The target is a gamma-butyrobetaine hydroxylase-like N-terminal domain-containing protein from Spirochaetia, or possibly one domain of it. The site spans two strand segments and nearby loops, and the binder is a 120-residue nanobody.

Target sequence: MLETIPDQISFDEKNLHIRWKDGKECSYDLLRMRKMCPCAQCRGGHETTAKRVTGSIQEIQLRSFRKVGRYALSLLWSDGHDLGIYTYDSMRQSCDQGIPYTPAGEEG

Starting nanobody: QVQLVESGGGMVQPGGSLRLSCAASGFGIGENENSWVRRAPGKGPEWVSTIFDDGDPISYADSVKGRFTISRDNAKNTLYLQMNSLKPEDTALYYCATEEYTTYYMEVHWGQGTQVTVSS

All structures and binding effects here are computed and would need confirming by experiment. Numbering runs sequentially along each chain, without an antibody scheme.

At the start, the binder's CDR3 loop makes most of the contacts. Its Thr103, Met106 and Val108 form backbone-to-backbone hydrogen bonds with target Phe65, Ile9 and Asp7, respectively, while binder Glu33 and Glu99 form salt bridges with target Lys67. Each step mutates the best binder so far, called the working design.

## Step 1: positions 101 and 108

Do Tyr101 to Phe and Val108 to Ile favour or disfavour complex formation? Neither: predicted binding is about the same, and the working design stays.

Lacking the hydroxyl, Phe101 loses the hydrogen bond to the backbone of target Lys67, but keeps the ring's packing and adds target Arg66. Ile108 holds target Asp7 as valine does.

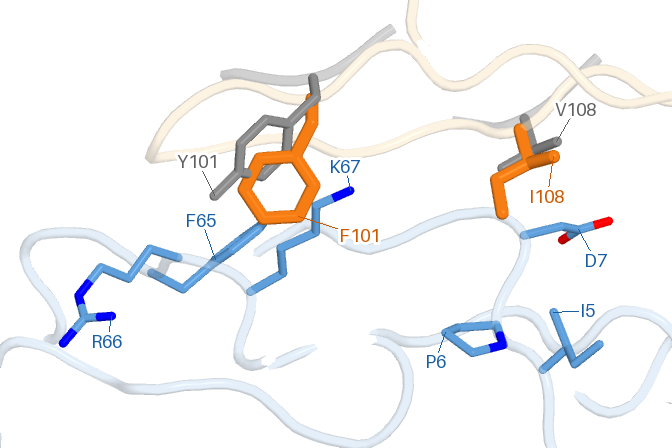
Tyr101 to Phe and Val108 to Ile, with old side chains gray, new ones orange, and target residues, including Asp7, Phe65 and Lys67, blue. These views use one predicted model apiece and draw its polar contacts as dashes; a bond that most other predictions lack is treated as absent in the text.

## Step 2: positions 101 and 108

How does a variant with Tyr101 to Arg and Val108 to Ile fare? About equally in the prediction, so it is not kept.

Arg101 leaves target Lys67 and hydrogen-bonds to the backbone of target Phe65, while binder Thr103 loses its own bond there. One bond may be compensating for another.

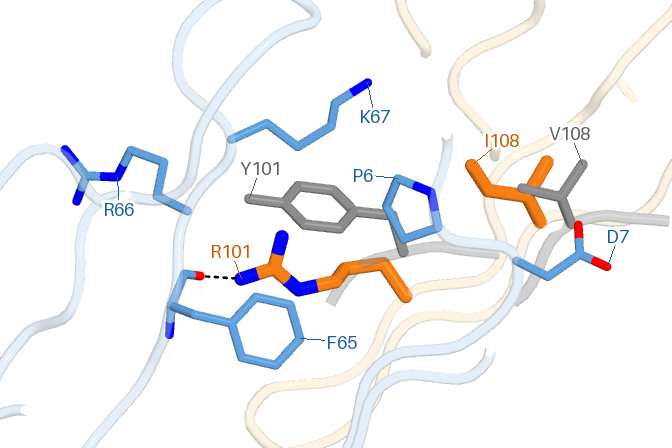
Tyr101 to Arg and Val108 to Ile, near target Asp7, Phe65 and Lys67.

## Step 3: positions 102 and 108

Does a variant with Thr102 to Tyr and Val108 to His outperform the working design? No, it is predicted to bind far worse and is dropped.

Thr102 only grazes target Phe65, while Val108 lies against target Asp7. The larger rings may be hard to fit, but the variant has no reliable pose to show this.

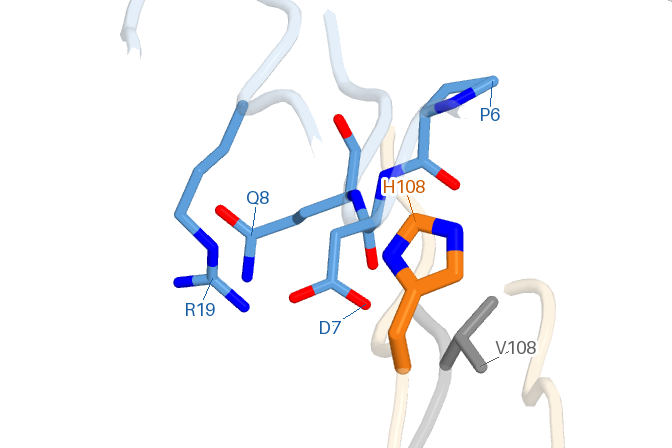
Val108 to His, laid onto the earlier design's pose, near target Asp7, Gln8 and Arg19.

## Step 4: positions 99 and 104

Suppose we swap in Glu99 to Asp and Tyr104 to Gln: is that an upgrade? It is computed to be more of a wash, so neither is kept.

The shorter Asp99 retains the salt bridge to target Lys67 but loses its packing there. Gln104 still rests on target Phe11 and adds a hydrogen bond to the backbone of target Arg63, suggesting that position 104 need not be aromatic.

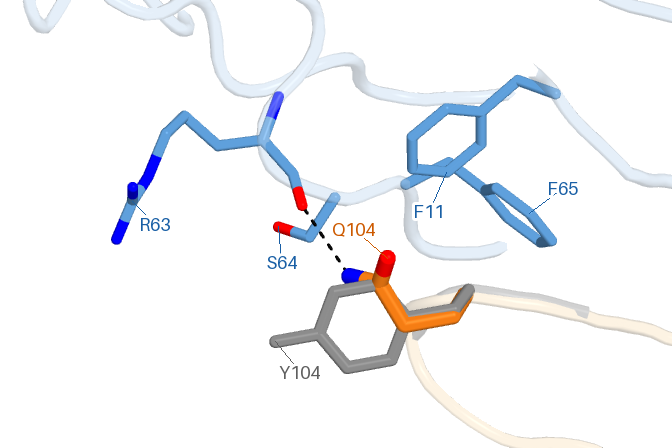
Tyr104 to Gln beside target Phe11 and Arg63.

## Step 5: positions 103 and 105

Is complex formation favoured by Thr103 to Gly and Tyr105 to Thr? It is predicted to be disfavoured, and the pair is discarded.

Tyr105 covers target Gln8 and Ser10 and hydrogen-bonds to the former. Threonine has less reach, and glycine may loosen the backbone that pairs with target Phe65, though the variant cannot be placed with confidence.

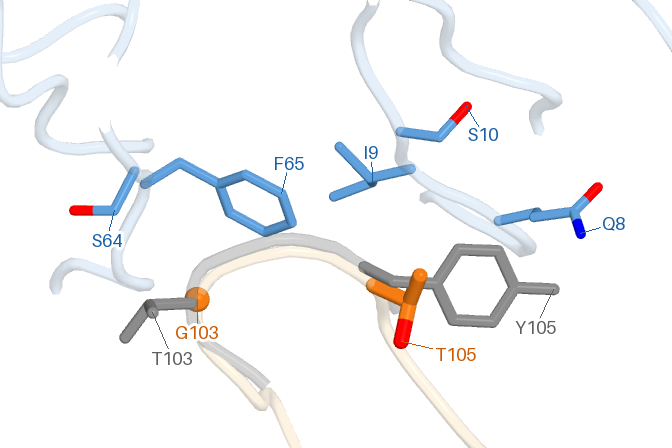
Thr103 to Gly and Tyr105 to Thr, near target Gln8, Ser10 and Phe65.

## Step 6: positions 104 and 106

How does the binder fare with Tyr104 to Arg and Met106 to Leu? It fares better in the prediction and becomes the working design.

Arg104 keeps the packing on target Phe11 and hydrogen-bonds to the backbone of target Arg63, a double role that suits a long chain with a polar tip. Leu106 keeps the backbone bond to target Ile9 and the hydrophobic contact with Ile9 and Phe65, exchanging target Pro6 and Asp7 for Lys67. Binder Tyr105 loses some packing. Neither mutation can claim the gain alone.

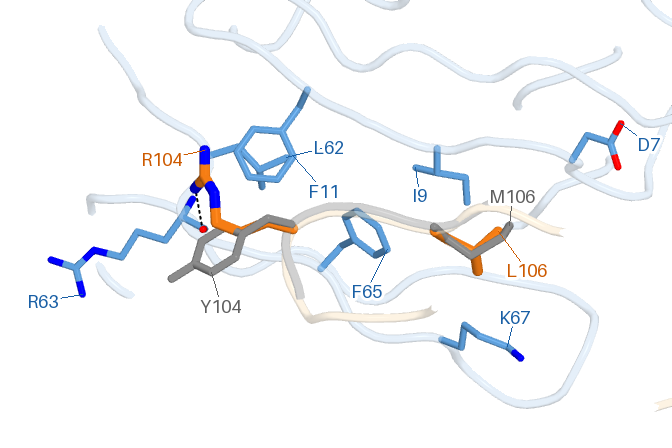
Tyr104 to Arg and Met106 to Leu, among target Ile9, Phe11, Arg63 and Phe65.

## Step 7: positions 107 and 108

Is it fair to say that Glu107 to Lys with Val108 to Glu outperforms the working design? Yes, by a large predicted margin, and both mutations carry forward.

Glu107 only brushes target Asp7 and Gln8, whereas Lys107 lies against both and forms a salt bridge with Asp7. Replacing a like charge with an opposite one plausibly helps. Glu108 keeps the backbone pairing with target Asp7, packs against target Lys21 and hydrogen-bonds to that lysine through its own backbone. Both new charges thus sit beside complementary ones, though their contributions cannot be separated. Elsewhere, binder Trp47 gains contact with target Ile5, and binder Thr50 bonds to target Arg70.

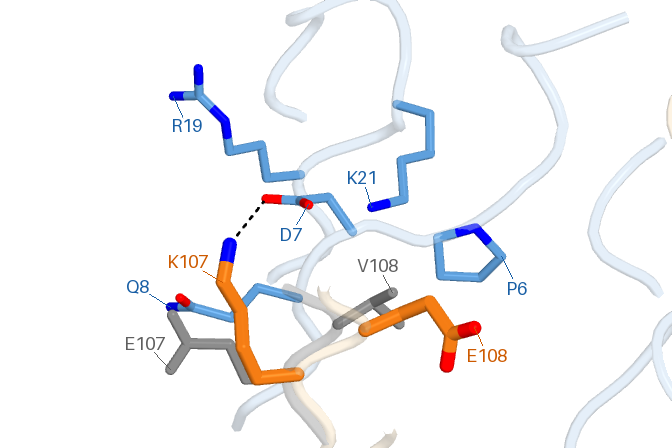
Glu107 to Lys and Val108 to Glu, beside target Asp7, Gln8 and Lys21.

## Step 8: positions 105 and 108

Would Tyr105 to Leu with Glu108 to Arg be an upgrade? No, it is a large predicted downgrade and is set aside.

Leu105 scarcely reaches target Gln8. Arg108 keeps the backbone bond to target Asp7 and adds a bond to the backbone of target Pro6, but loses target Lys21, perhaps through charge repulsion.

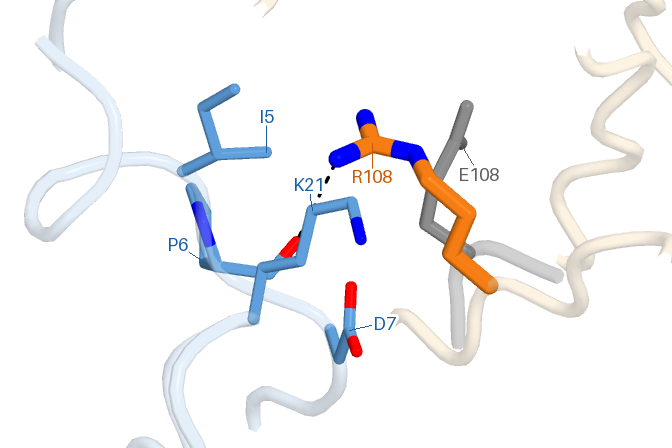
Glu108 to Arg near target Pro6, Asp7 and Lys21.

## Step 9: positions 103 and 107

Do Thr103 to Gly and Lys107 to Arg favour the complex? They strongly disfavour it in the model, so the working design stands.

Gly103 still pairs with the backbone of target Phe65. Arg107, although positive, loses the salt bridge to target Asp7, so charge alone appears insufficient there. Glycine's flexibility may add to the cost.

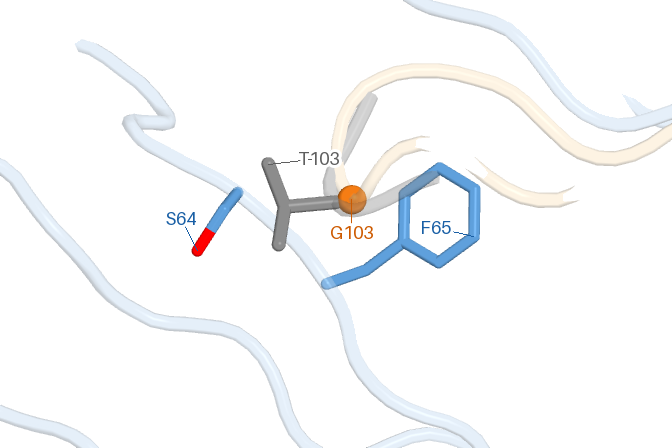
Thr103 to Gly beside target Ser64 and Phe65.

## Step 10: positions 101 and 103

How does Tyr101 to Trp with Thr103 to Gly compare? It is predicted to fare far worse and is not kept.

Tyr101 packs against target Phe65 and Lys67 and bonds to the latter's backbone. Tryptophan is bulkier and lacks the hydroxyl, but without a dependable pose the cause remains open.

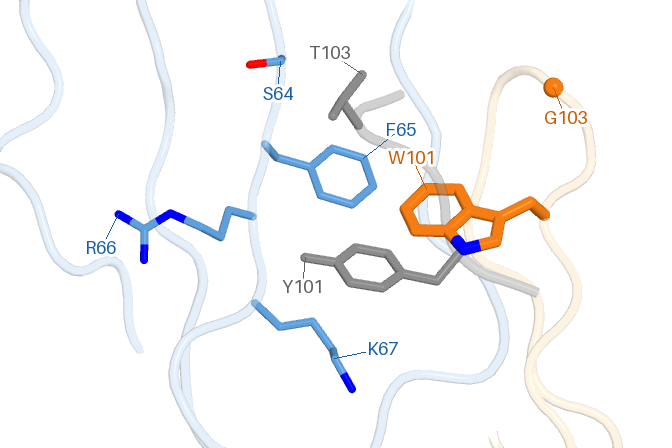
Tyr101 to Trp and Thr103 to Gly, laid onto the earlier design's pose, near target Phe65 and Lys67.

## Step 11: positions 101 and 105

Does Tyr101 to Trp with Tyr105 to Thr outperform the working design? No, its predicted binding falls far short, and it is dropped.

The mutations remove a tyrosine from each strand segment's contacts, one at target Phe65 and Lys67, the other at target Gln8. The modelled placement is too uncertain to show what replaces them.

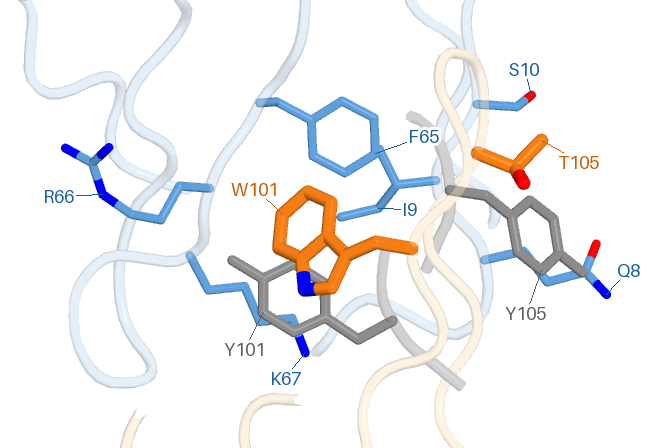
Tyr101 to Trp and Tyr105 to Thr, near target Gln8, Phe65 and Lys67.

## Step 12: positions 101 and 107

Suppose the mutations are Tyr101 to Ala and Lys107 to Arg: an upgrade? No, a steep computed downgrade, and neither stays.

The small Ala101 makes no lasting contact with the target, and Arg107 again lacks the salt bridge to target Asp7. The binder's framework also loses packing on target Leu2 and Ile5.

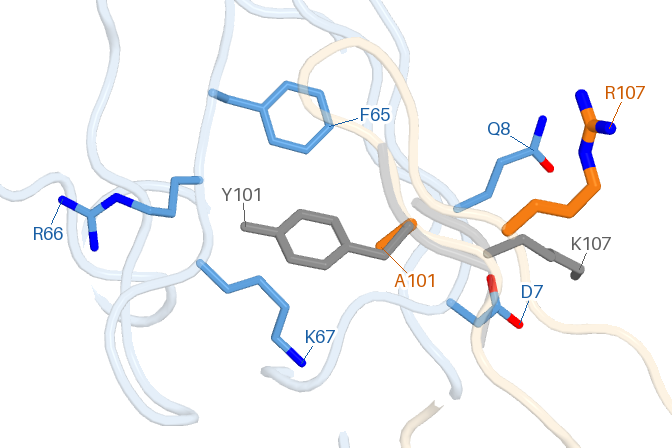
Tyr101 to Ala and Lys107 to Arg, near target Asp7, Phe65 and Lys67.

## Step 13: positions 101 and 107

Is binding favoured or disfavoured by Tyr101 to Trp and Lys107 to Arg? It is predicted to be heavily disfavoured, so the pair is discarded.

Trp101 packs broadly against target Pro6, Ile9, Phe65, Lys67 and Leu73. However, the pose shifts, and both the hydrogen bond to target Lys67 and the salt bridge to target Asp7 disappear. More contact at one residue need not make a better interface.

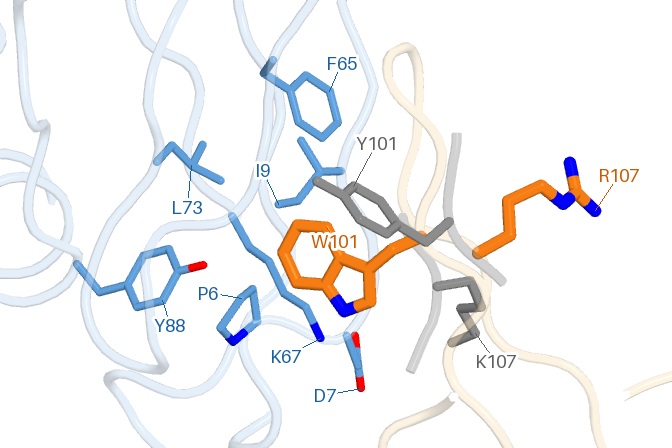
Tyr101 to Trp and Lys107 to Arg, among target Asp7, Ile9, Phe65 and Leu73.

## Step 14: positions 58 and 103

How does the binder fare with Ile58 to Thr and Thr103 to Gly? Far worse in the prediction, leaving the working design unchanged.

Binder position 58, in CDR2, has no stable target contact before or after. Gly103 keeps its backbone bond, but binder Tyr101 switches its hydrogen bond from target Lys67 to Phe65. A looser CDR3 is a plausible cause, though an indirect effect of Thr58 cannot be excluded.

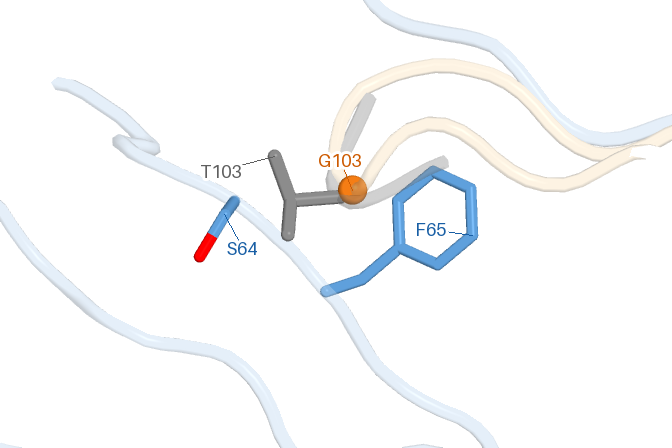
Thr103 to Gly with target Ser64 and Phe65.

## Step 15: positions 103 and 105

Does Thr103 to Gly with Tyr105 to Thr outperform the present working design? No, it is expected to bind far worse and is dropped.

As in step 5, no trustworthy pose emerges. The mutations adopted since then apparently cannot offset these changes opposite target Phe65 and Gln8.

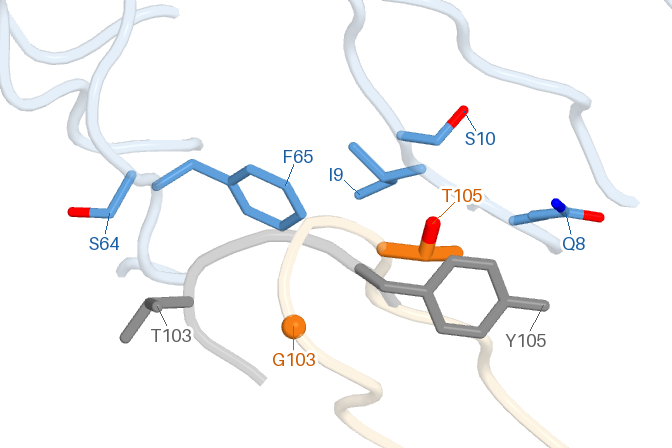
Thr103 to Gly and Tyr105 to Thr, beside target Gln8, Ser10 and Phe65.

## Step 16: positions 105 and 108

Would swapping in Tyr105 to Leu and Glu108 to His improve binding? No, the model gives a large downgrade, and neither is kept.

His108 hydrogen-bonds to target Asp7 and Lys21 but offers the lysine no negative charge. Leu105 loses target Gln8, and framework contacts with target Leu2 and Ile5 fall away. These losses may outweigh the new bonds.

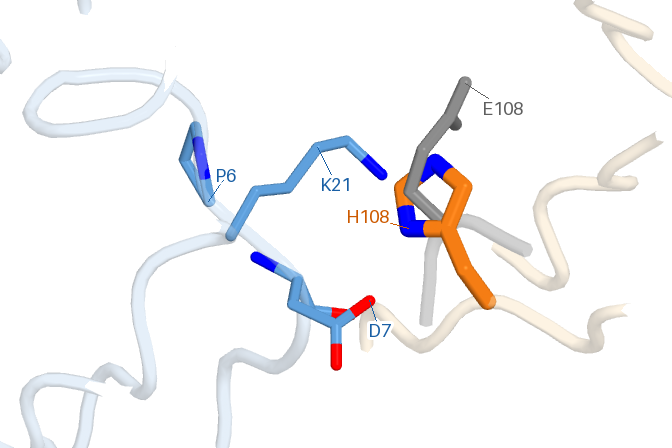
Glu108 to His near target Pro6, Asp7 and Lys21.

## Step 17: positions 99 and 103

Do Glu99 to Asp and Thr103 to Lys favour complex formation? They are predicted to disfavour it strongly and are set aside.

Asp99 keeps the salt bridge to target Lys67, while Lys103 keeps its backbone bond and adds contact with target Ser64. These local contacts do not explain the drop. It may reflect binder Tyr101 and Arg104 losing their hydrogen bonds to the target backbone.

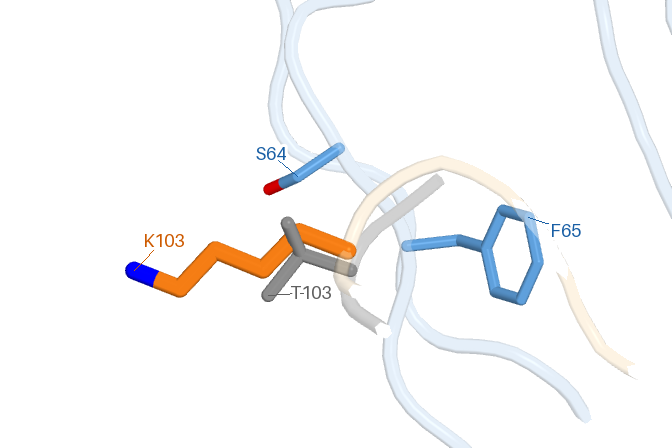
Thr103 to Lys beside target Ser64 and Phe65.

## Step 18: positions 33 and 102

How does a variant with Glu33 to Phe and Thr102 to Asp fare? Its computed binding is far worse, so it is discarded.

In the working design, Glu33 of CDR1 only skims target Lys67, and Thr102 hardly meets target Phe65. Such light contacts do not explain the result, and the variant has no reliable pose.

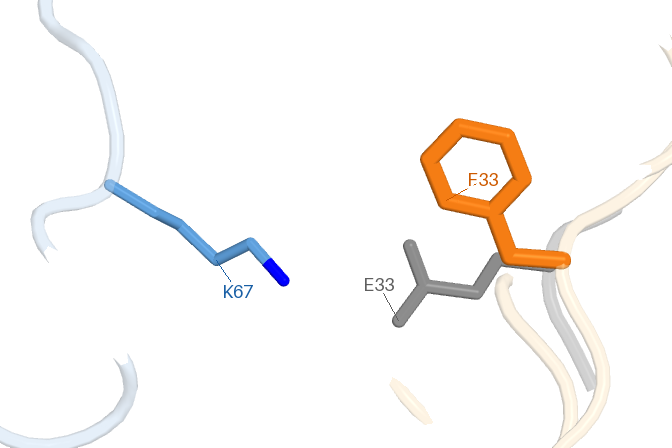
Glu33 to Phe, laid onto the earlier design's pose, near target Lys67.

## Step 19: positions 101 and 107

Does Tyr101 to Trp with Lys107 to Glu outperform the working design? No, it is predicted to underperform by a wide margin and is not kept.

Trp101 makes the same broad contacts as in step 13, again in a shifted pose. Glu107 loses the salt bridge and returns a negative charge near target Asp7, which probably adds to the cost.

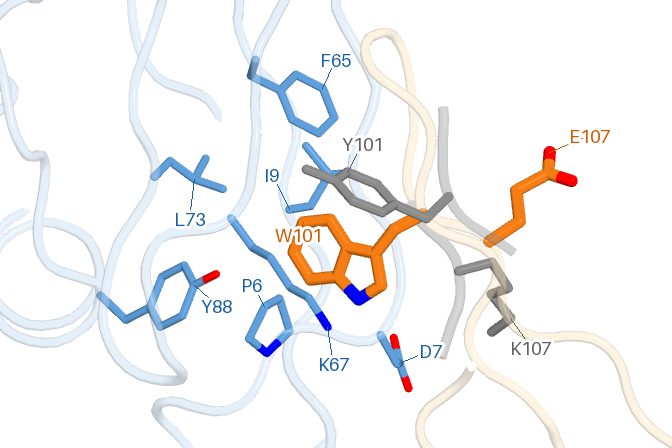
Tyr101 to Trp and Lys107 to Glu, among target Asp7, Ile9, Phe65 and Leu73.

## What this target wants

The best design comes from step 7 and is predicted to bind far better than the start, with a confidently modelled interface. It carries Tyr104 to Arg, Met106 to Leu, Glu107 to Lys and Val108 to Glu.

Final nanobody: QVQLVESGGGMVQPGGSLRLSCAASGFGIGENENSWVRRAPGKGPEWVSTIFDDGDPISYADSVKGRFTISRDNAKNTLYLQMNSLKPEDTALYYCATEEYTTRYLKEHWGQGTQVTVSS

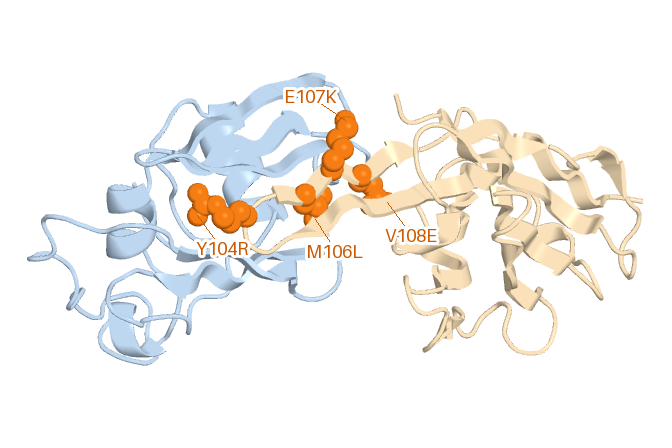
The final complex, with the target pale blue, the binder pale orange and the side chains that differ from the start as orange spheres.

The predictions favour a CDR3 whose backbone pairs with target Phe65, Ile9 and Asp7 through binder positions 103, 106 and 108. Around that scaffold they favour a hydrophobic leucine at 106 against target Ile9 and Phe65, a long polar side chain at 104 reaching target Phe11 and Arg63, and tyrosines at 101 and 105. The favoured charges complement the site: binder Glu99 meets target Lys67, binder Lys107 meets target Asp7, and binder Glu108 sits by target Lys21. Outside CDR3, binder Arg39, Pro45, Trp47, Thr50 and Trp110 hold the target's loops at Leu2, Ile5, Lys21 and Arg70.

Because the mutations come in pairs, advice on single residues is an inference. The predictions weigh against glycine or lysine at 103, threonine or leucine at 105, arginine or glutamate at 107, and arginine or histidine at 108. They also disfavour the variants that alter 33 or 102, and those with alanine or tryptophan at 101, although phenylalanine and arginine appear tolerated there in the starting design. Overall, they favour side chains that match nearby charges while preserving the backbone pairing and the framework's hold on the target.